# Fitting a nanobody to a SLAP domain-containing protein

How does a binder cover a surface where oily and charged groups lie side by side? Burying hydrocarbon is generally favorable, but stripping water from a charge is costly unless a polar partner takes its place. This site, on a SLAP domain-containing protein from an unclassified Psychrobacillus, mixes leucine and valine with glutamate and arginine across its strands and loops.

Target sequence: MQQLKFEPSWNKAVAAKDREQIERIFRRTKNHVNKDILFSPIRVAINHKKEFLATVLIHNFTSQELAFNNTRLVYTMENELVAEHVFTVPALTLPPETSMPWTFIFPTHNYVEEIPSLEGNLRIEGPKST

Starting nanobody: QVQLQESGGGLVQAGGSLRLSCAKSGRTDDIRVTGWFRQAPGKEREFVAAINDHLGYTNYADSVKGRFTILRDKGMNTAYLQMNSLEPEDTAVYYCAASRRLRGRSREWDFWGQGTQVTVSS

This is the structural model for those sequences.
């Protein structure tokens, strides 16, 4: 059964309103038939350093631990590439059948200057078969 | 630093096809996107198509979707614009552009070619 967990520092810092939103998104998205990795969007923003922040609920629907080591993530809107970056996040490890919220930060030159208001999607860009 | 040379423009009848080429030279190993813009007489330069050099993602202006295809040949450092079902409204000077940072549809790209004329007659 899929479980919702928060990284410990997230758990201490998250506002009650944001926790409620994440819990609603989890309840809406936890029932998935495929054994894969999905990202449910929560919010996006540009910070004062001109970085693109993508906050998502990471779903590990697999039976294996999920880690982010040299992992390329792409953010798309209407199937067009908006952001990409290679992440190594030692603090971020998801047990099997676990969902966790996380904010991925894309550096200034790794996202397009025209970010549409439409909701986008994060995914892992892995090795491709033909 | 980076030079762009377009070729393949010309006169073509409506309904016809052309293939534009953009050869890139200089320090091209960190180019992240390559694209095409066009400018018709009396109009502002507009986005046509782009391809991410490393990842291969494409995007297209709505006016050309389904008719134009952007392609790349990584070994030749060349991008192509295959233009099918050409219409008189496609008449313009076509410019190749490239950037070292991710770019969408804006006109603020780093490097530009000289342009090649495409004329579509009815």
């Amino acid at each position: 059964m899929q479980q919702l967990k928060f990284e410990p520092s997230w758990n201490k810092a998250v506002a009650a309103k944001d926790r409620e939103q994440i819990e609603r998104i989890f309840r809406r998205t936890k029932n998935h038939v495929n054994k894969d990795i999905l990202f449910s969007p929560i919010r996006v923003a540009i910070n004062h350093k001109k970085e693109f922040l993508a906050t998502v609920l990471i779903h590990n629907f697999t039976s294996q631990e999920l880690a982010f080591n040299n992992t390329r993530l792409v953010y798309t809107m209407e199937n067009e590439l908006v952001a990409e970056h290679v992440f190594t996040v030692p603090a971020l490890t998801l047990p099997p059948e676990t969902s966790m919220p996380w904010t991925f930060i894309f550096p200034t030159h790794n996202y397009v200057e025209e970010i549409p208001s439409l909701e986008g999607n994060l995914r892992i860009e892995g090795p491709k078969s033909t | 630093q980076v030079q762009l040379q377009e070729s393949g423009g010309g006169l073509v009848q409506a309904g016809g096809s052309l293939r534009l080429s953009c050869a890139k030279s200089g320090r091209t190993d960190d180019i992240r996107v390559t694209g095409w813009f066009r400018q018709a007489p009396g109009k502002e330069r507009e986005f046509v198509a782009a391809i991410n050099d490393h990842l291969g993602y494409t995007n297209y202006a709505d006016s050309v979707k389904g008719r134009f295809t952007i392609l790349r040949d990584k070994g030749m450092n060349t991008a192509y614009l295959q233009m099918n079902s050409l219409e008189p409204e496609d008449t313009a000077v076509y410019y190749c552009a490239a950037s070292r940072r991710l770019r969408g549809r804006s006109r603020e790209w780093d490097f530009w070619g000289q342009g090649t004329q495409v004329t579509v007659s009815s």

Every structure and outcome here is a computed prediction, not a measurement. Residues are numbered sequentially along each chain, without an antibody numbering scheme. Each round edits the parent, the best nanobody so far.

Initially, all three binding loops engage. In CDR1, R32 reaches target E84, H109 and N110. CDR2 lies against the strands around target L81, while CDR3 meets target E80 and the loop from H109 to E113.

## CDR3 and its neighboring loops

Q: What happens with N52V in CDR2 and G104R in CDR3?

A: Predicted binding is improved, and both edits are kept. Valine rests on target L81, as asparagine does. Where glycine only grazes the target, R104 forms a salt bridge with E80, packs against V82 and V112, and makes a backbone hydrogen bond to E113. This added reach plausibly helps, though neither edit is tested alone.

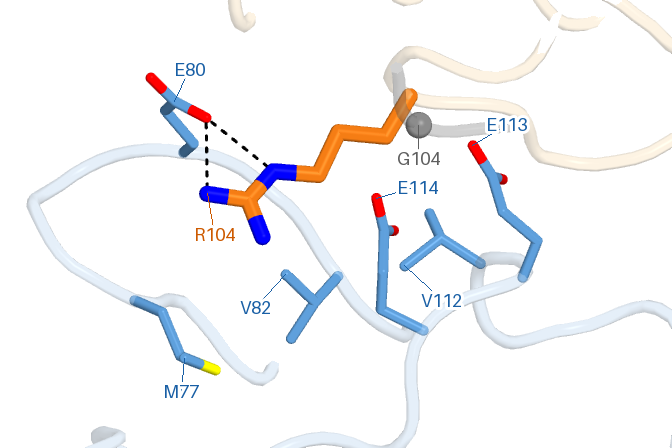
G104R near target E80, V82, V112 and E113, with the old side chain gray, the new one orange and target residues blue. Throughout, dashed lines are the polar contacts of just the one model drawn; the description keeps to bonds found in a majority of the models.

Q: What about V33T in CDR1 with D53W in CDR2?

A: The variant is superior by the score and becomes the parent. Neither position touches the target steadily, before or after. Elsewhere, binder Y57 gains packing on target E125 while binder R101 loses its hold on target H109. The contacts offer no clear explanation.

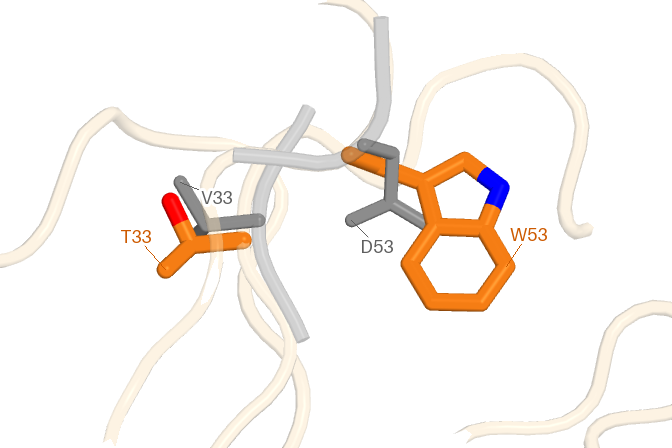
D53W and V33T, with no target residue close enough to be drawn.

Q: How does CDR3 take R101T and R104Y?

A: Predicted binding is greatly reduced. T101 settles against target H109, which the arginine only brushes. Y104 still meets target V112 but loses both packing and the salt bridge at E80, suggesting that a neutral ring cannot replace the charge.

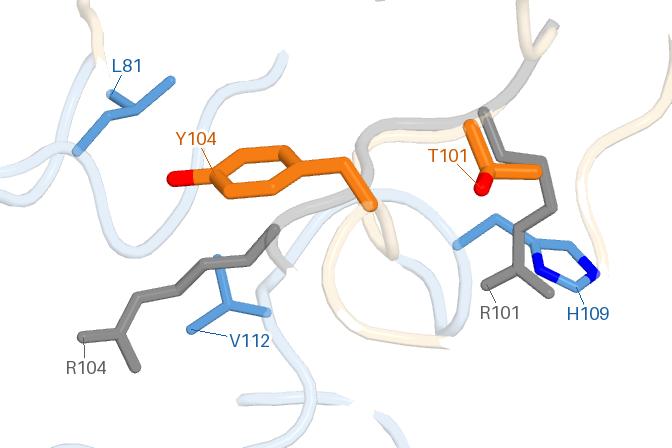
R104Y and R101T near target L81, H109 and V112, with the old binder laid onto the new pose.

## The strands around L81 and the adjoining loop

Q: Suppose CDR2 receives two phenylalanines, L55F and Y57F?

A: The result is far inferior by the score. In the parent, L55 lies against target R72, L81 and E84, while Y57 covers target V74, T76 and L81 and hydrogen-bonds to R123 and E125. The variant cannot be placed reliably, so the missing hydroxyl and the bulk at 55 are only suspects.

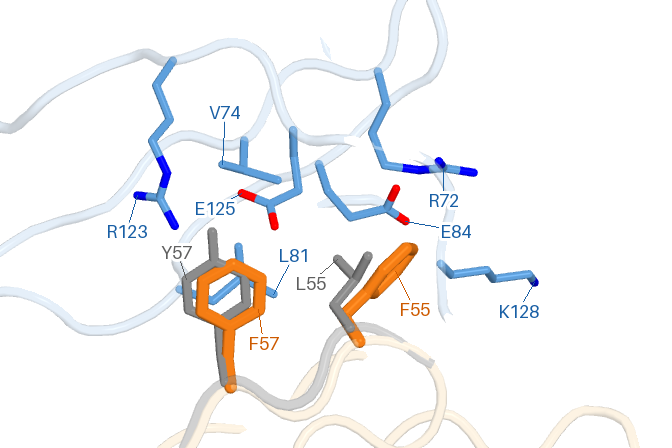
Y57F and L55F among target R72, L81, E84, R123 and E125.

Q: What follows from L55I with R104N?

A: Predicted binding is sharply reduced. I55 keeps target R72 but lets go of L81 and E84. N104 keeps target V112 but gives up E80. Either the altered branching or the shorter, uncharged side chain could be responsible.

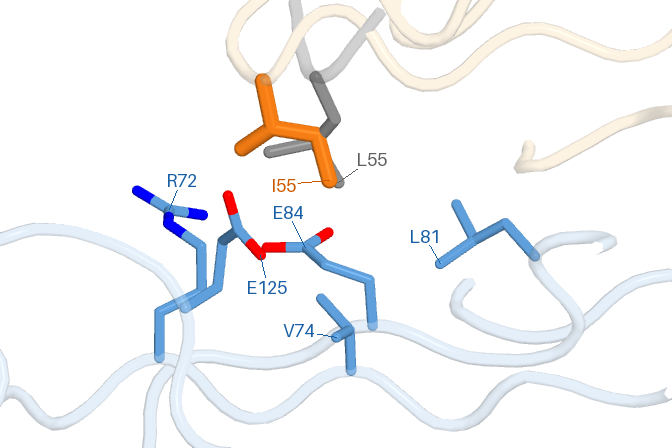
L55I beside target R72, L81 and E84.

Q: Can arginine and tyrosine trade places between CDR2 and CDR3, as Y57R and R105Y?

A: By the score, this pair is far inferior. It removes the ring lying on the target strands and binder R105's salt bridge to target E80. No dependable pose emerges to show what replaces them.

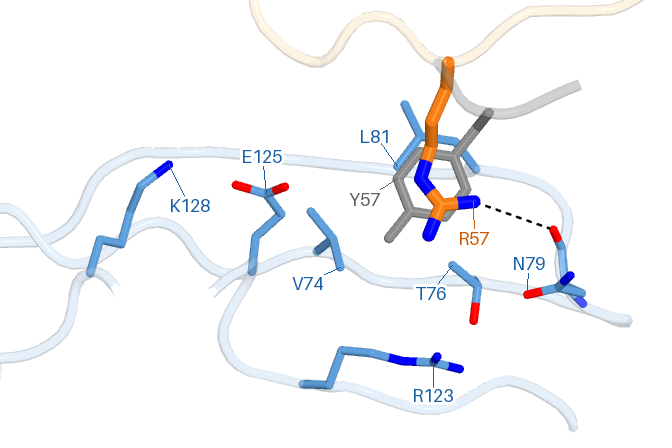
Y57R near target T76, L81, R123 and E125.

Q: How does Y57H fare alongside S106F in CDR3?

A: Predicted binding is much reduced. H57 retains target L81 and a hydrogen bond to E125, but loses V74, T76 and R123. F106 merely skims target E113, to which serine hydrogen-bonds. Both losses may matter.

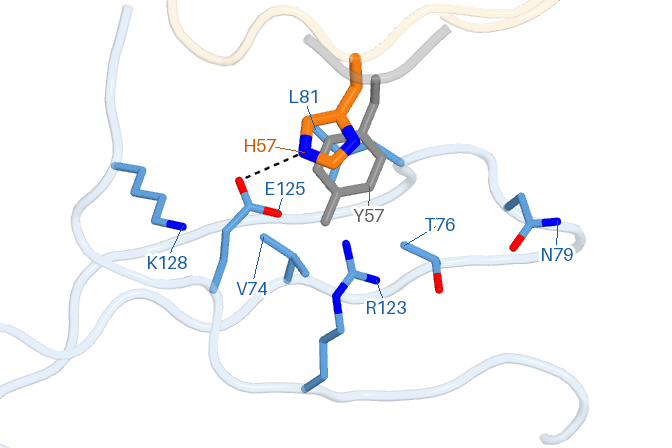
Y57H with target V74, T76, L81, R123 and E125.

Q: And Y57N together with L102Y in CDR3?

A: This design is far inferior by the score, and its placement is uncertain. The parent's L102 nestles among target L81, N110 and Y111. Tyrosine might crowd that spot, while asparagine at 57 offers much less packing surface.

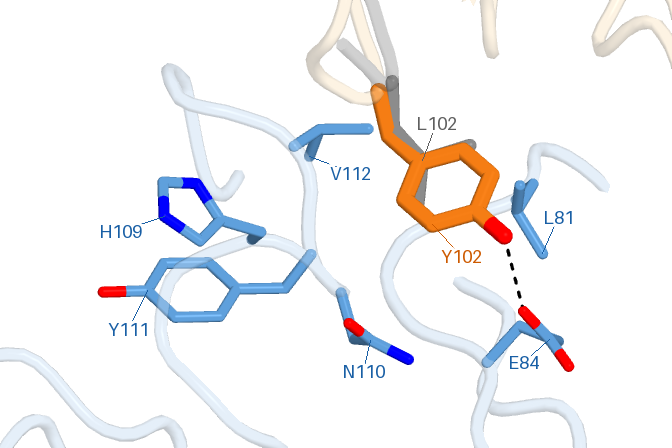
L102Y beside target L81, N110 and Y111.

Q: What do the adjacent CDR3 edits R101D and L102M do?

A: They leave predicted binding greatly reduced. Yet D101 hydrogen-bonds to target H109, and M102 adds target E84 and V112 to leucine's partners, although binder Y57 stops packing on target E125. The contacts explain little here. Perhaps a new negative charge is unwelcome near so many glutamates.

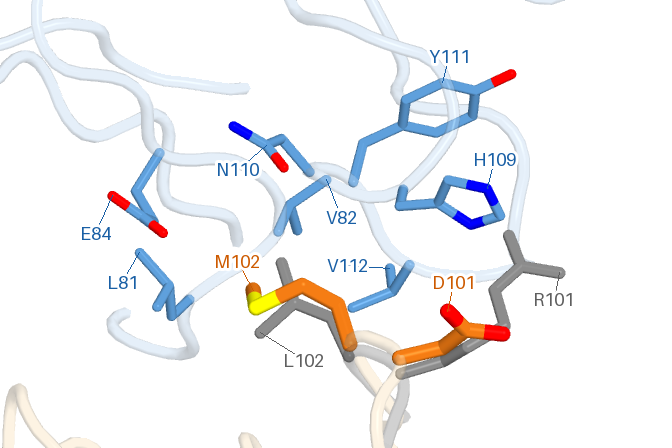
L102M and R101D near target L81, E84, H109 and V112.

Q: What if CDR2 becomes more polar, through V52H and L55S?

A: The score puts it far below the parent. Both original side chains touch target L81, so losing their hydrocarbon is a plausible cause, but the modelled complex is too uncertain to show new contacts.

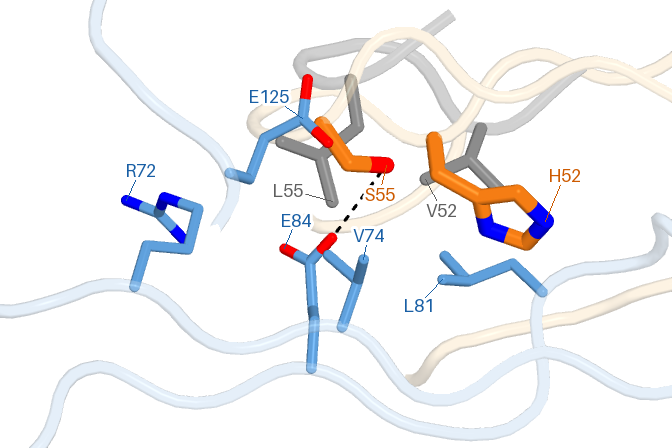
L55S and V52H around target R72, L81 and E84.

## Around target E80, E84 and H109

Q: What comes of R105Y with W109Y, both in CDR3?

A: Predicted binding is improved, and both edits enter the parent. Y105 exchanges the salt bridge to target E80 for a hydrogen bond, perhaps affordable because binder R104 already supplies a countercharge. Binder position 109 has no stable contact either way, while binder R101 regains a hydrogen bond to target H109. Neither edit can claim the gain alone, but Y57R now seems the likelier problem in the earlier swap.

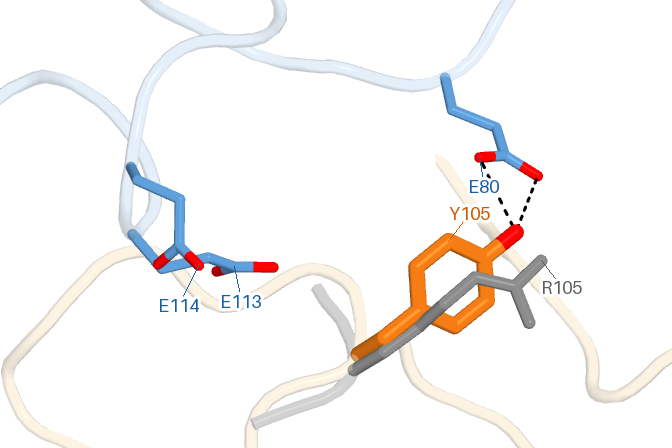
R105Y near target E80, E113 and E114.

Q: How does this parent respond to R32Y in CDR1 and R104I in CDR3?

A: The variant is far inferior by the score. R32 forms a salt bridge with target E84 and hydrogen-bonds to N110 and the H109 backbone, whereas Y32 manages only a hydrogen bond to E84. I104 holds target V112 but loses E80 and V82. A new salt bridge from binder K65 to target E80 apparently cannot compensate.

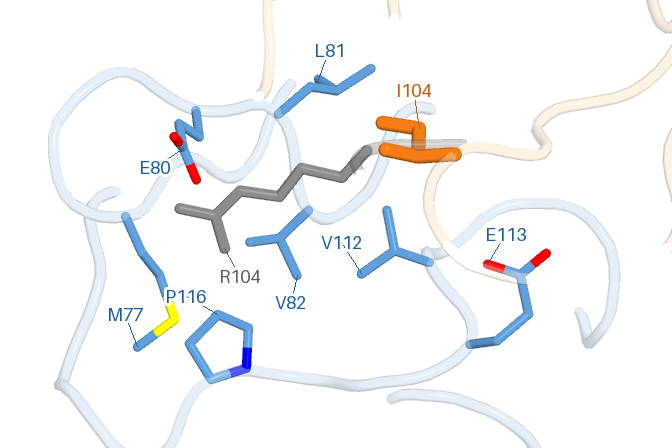
R104I among target E80, V82 and V112.

Q: Where do L55V in CDR2 and R101K in CDR3 lead?

A: Predicted binding is reduced. V55 touches target R72 as well as leucine's current partner, E84. K101 trades a hydrogen bond to target H109 for packing there and a salt bridge to E113. However, binder R32 loses its bonds to target E84 and the H109 backbone, and binder Y57 its hydrogen bond to target E125. These indirect losses may outweigh the gains.

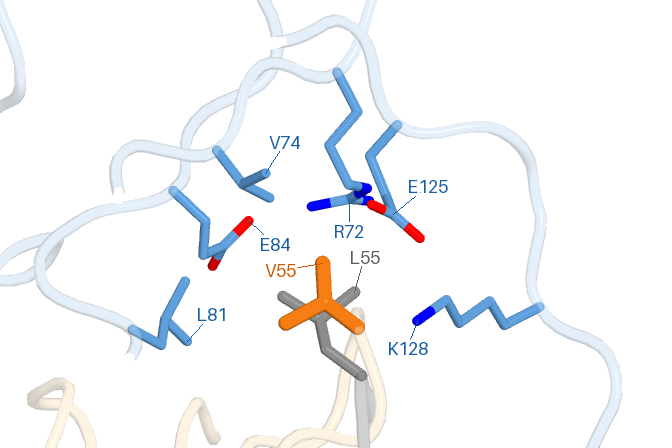
L55V beside target R72, L81 and E84.

Q: What is the effect of trimming two side chains, with Y57F and L102V?

A: Predicted binding is greatly reduced, and no trustworthy pose results. Phenylalanine lacks a hydroxyl for target R123 and E125, and valine may be too short to span target L81, N110 and Y111 as leucine does.

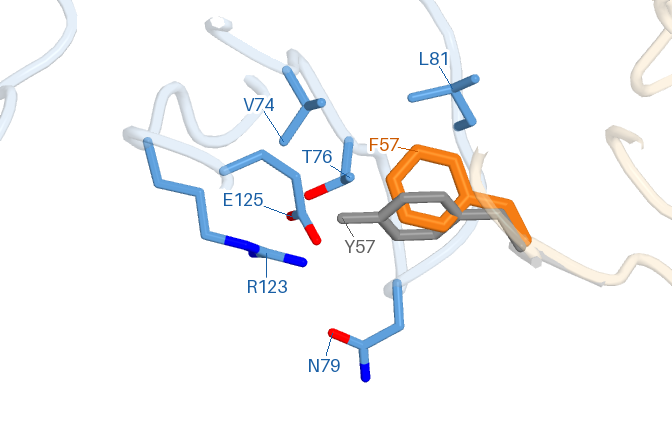
Y57F near target L81, R123 and E125, with the variant laid onto the earlier design's pose.

Q: Suppose R32Y comes with H54W in CDR2?

A: The pair proves far inferior by the score. Position 54 has no lasting target contact as either residue. Y32 again shrinks arginine's network to a hydrogen bond with target E84, making it the likelier cause, though tryptophan could act indirectly.

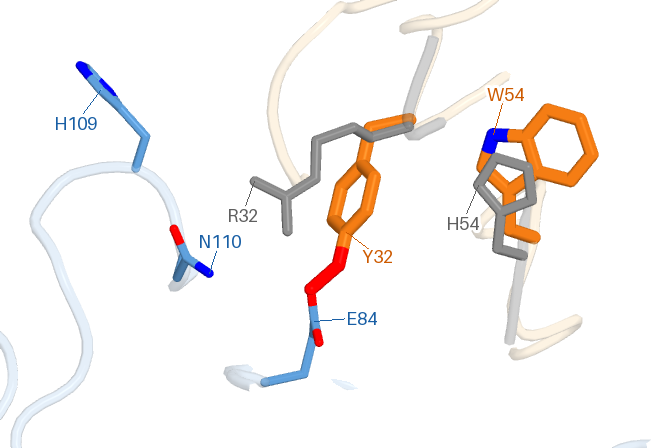
R32Y and H54W with target E84, H109 and N110.

## The strand face under CDR2

Q: What about R32K, which keeps the charge, combined with Y57N?

A: Predicted binding is strongly reduced. K32 touches target H109 and hydrogen-bonds to N110, but lacks the E84 salt bridge and the backbone bond. N57 retains only target L81. Charge alone seems unable to reproduce the contacts of arginine's branched tip, though the lost ring could equally explain the outcome.

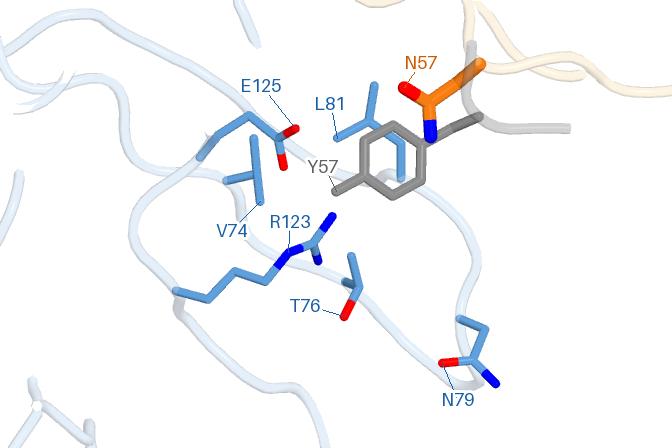
Y57N near target T76, L81, R123 and E125.

Q: How do V52L in CDR2 and Y105M in CDR3 compare with the parent?

A: They are far inferior by the score, with no reliable binding arrangement. Leucine may fit less well than valine against target L81, and methionine has no hydroxyl to offer target E80.

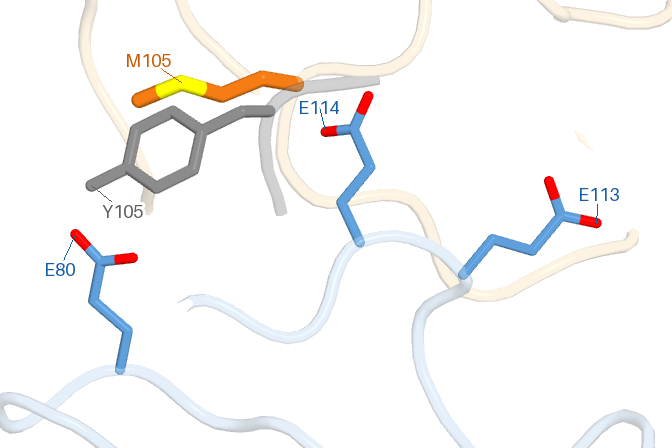
Y105M beside target E80, E113 and E114.

Q: What happens when CDR2 takes L55N and Y57D?

A: Predicted binding is heavily reduced, and the new contacts cannot be established. The edits remove the leucine resting on target E84 and the ring covering target T76 and L81. Aspartate might also repel target E125.

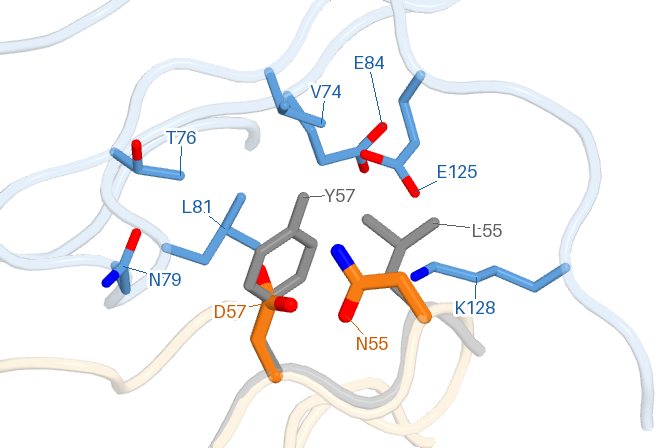
Y57D and L55N near target T76, L81, E84 and E125, with the variant laid onto the earlier design's pose.

## The whole interface

The best design carries V33T, N52V, D53W, G104R, R105Y and W109Y. It is far superior to the start by the score, and its interface is predicted with confidence.

Final nanobody: QVQLQESGGGLVQAGGSLRLSCAKSGRTDDIRTTGWFRQAPGKEREFVAAIVWHLGYTNYADSVKGRFTILRDKGMNTAYLQMNSLEPEDTAVYYCAASRRLRRYSREYDFWGQGTQVTVSS

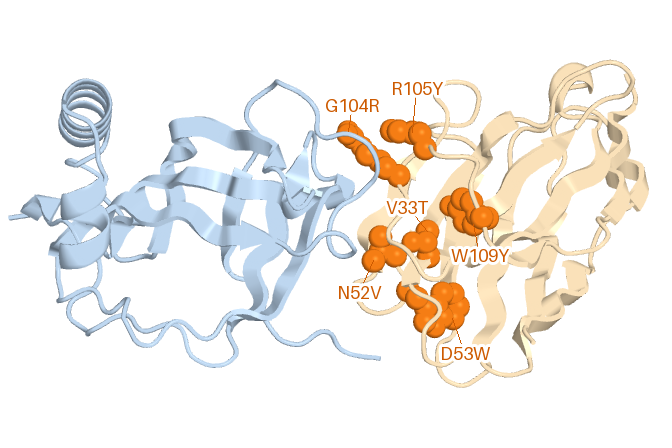
The final complex, with the target pale blue, the binder pale orange and side chains that differ from the start as orange spheres.

What does this target want? Because the edits come in pairs, preferences at single positions are inferences. The predictions favor arginine at binder position 32, linking target E84, H109 and N110, and at 104, pairing with target E80 while covering V82 and V112. They favor tyrosine at 57, whose ring lies on target T76 and L81 and whose hydroxyl suits R123 and E125.

Around these, the predictions favor modest aliphatic side chains: V52 on target L81, L55 on target E84, and L102 among target L81, N110 and Y111. A neutral hydrogen-bond donor, Y105, can serve beside target E80.

They argue against replacing Y57, R32 or R104, reshaping the aliphatic residues or making them polar, and adding acids near this glutamate-rich surface. Extra contacts alone do not ensure better predicted binding, especially when established polar bonds are lost.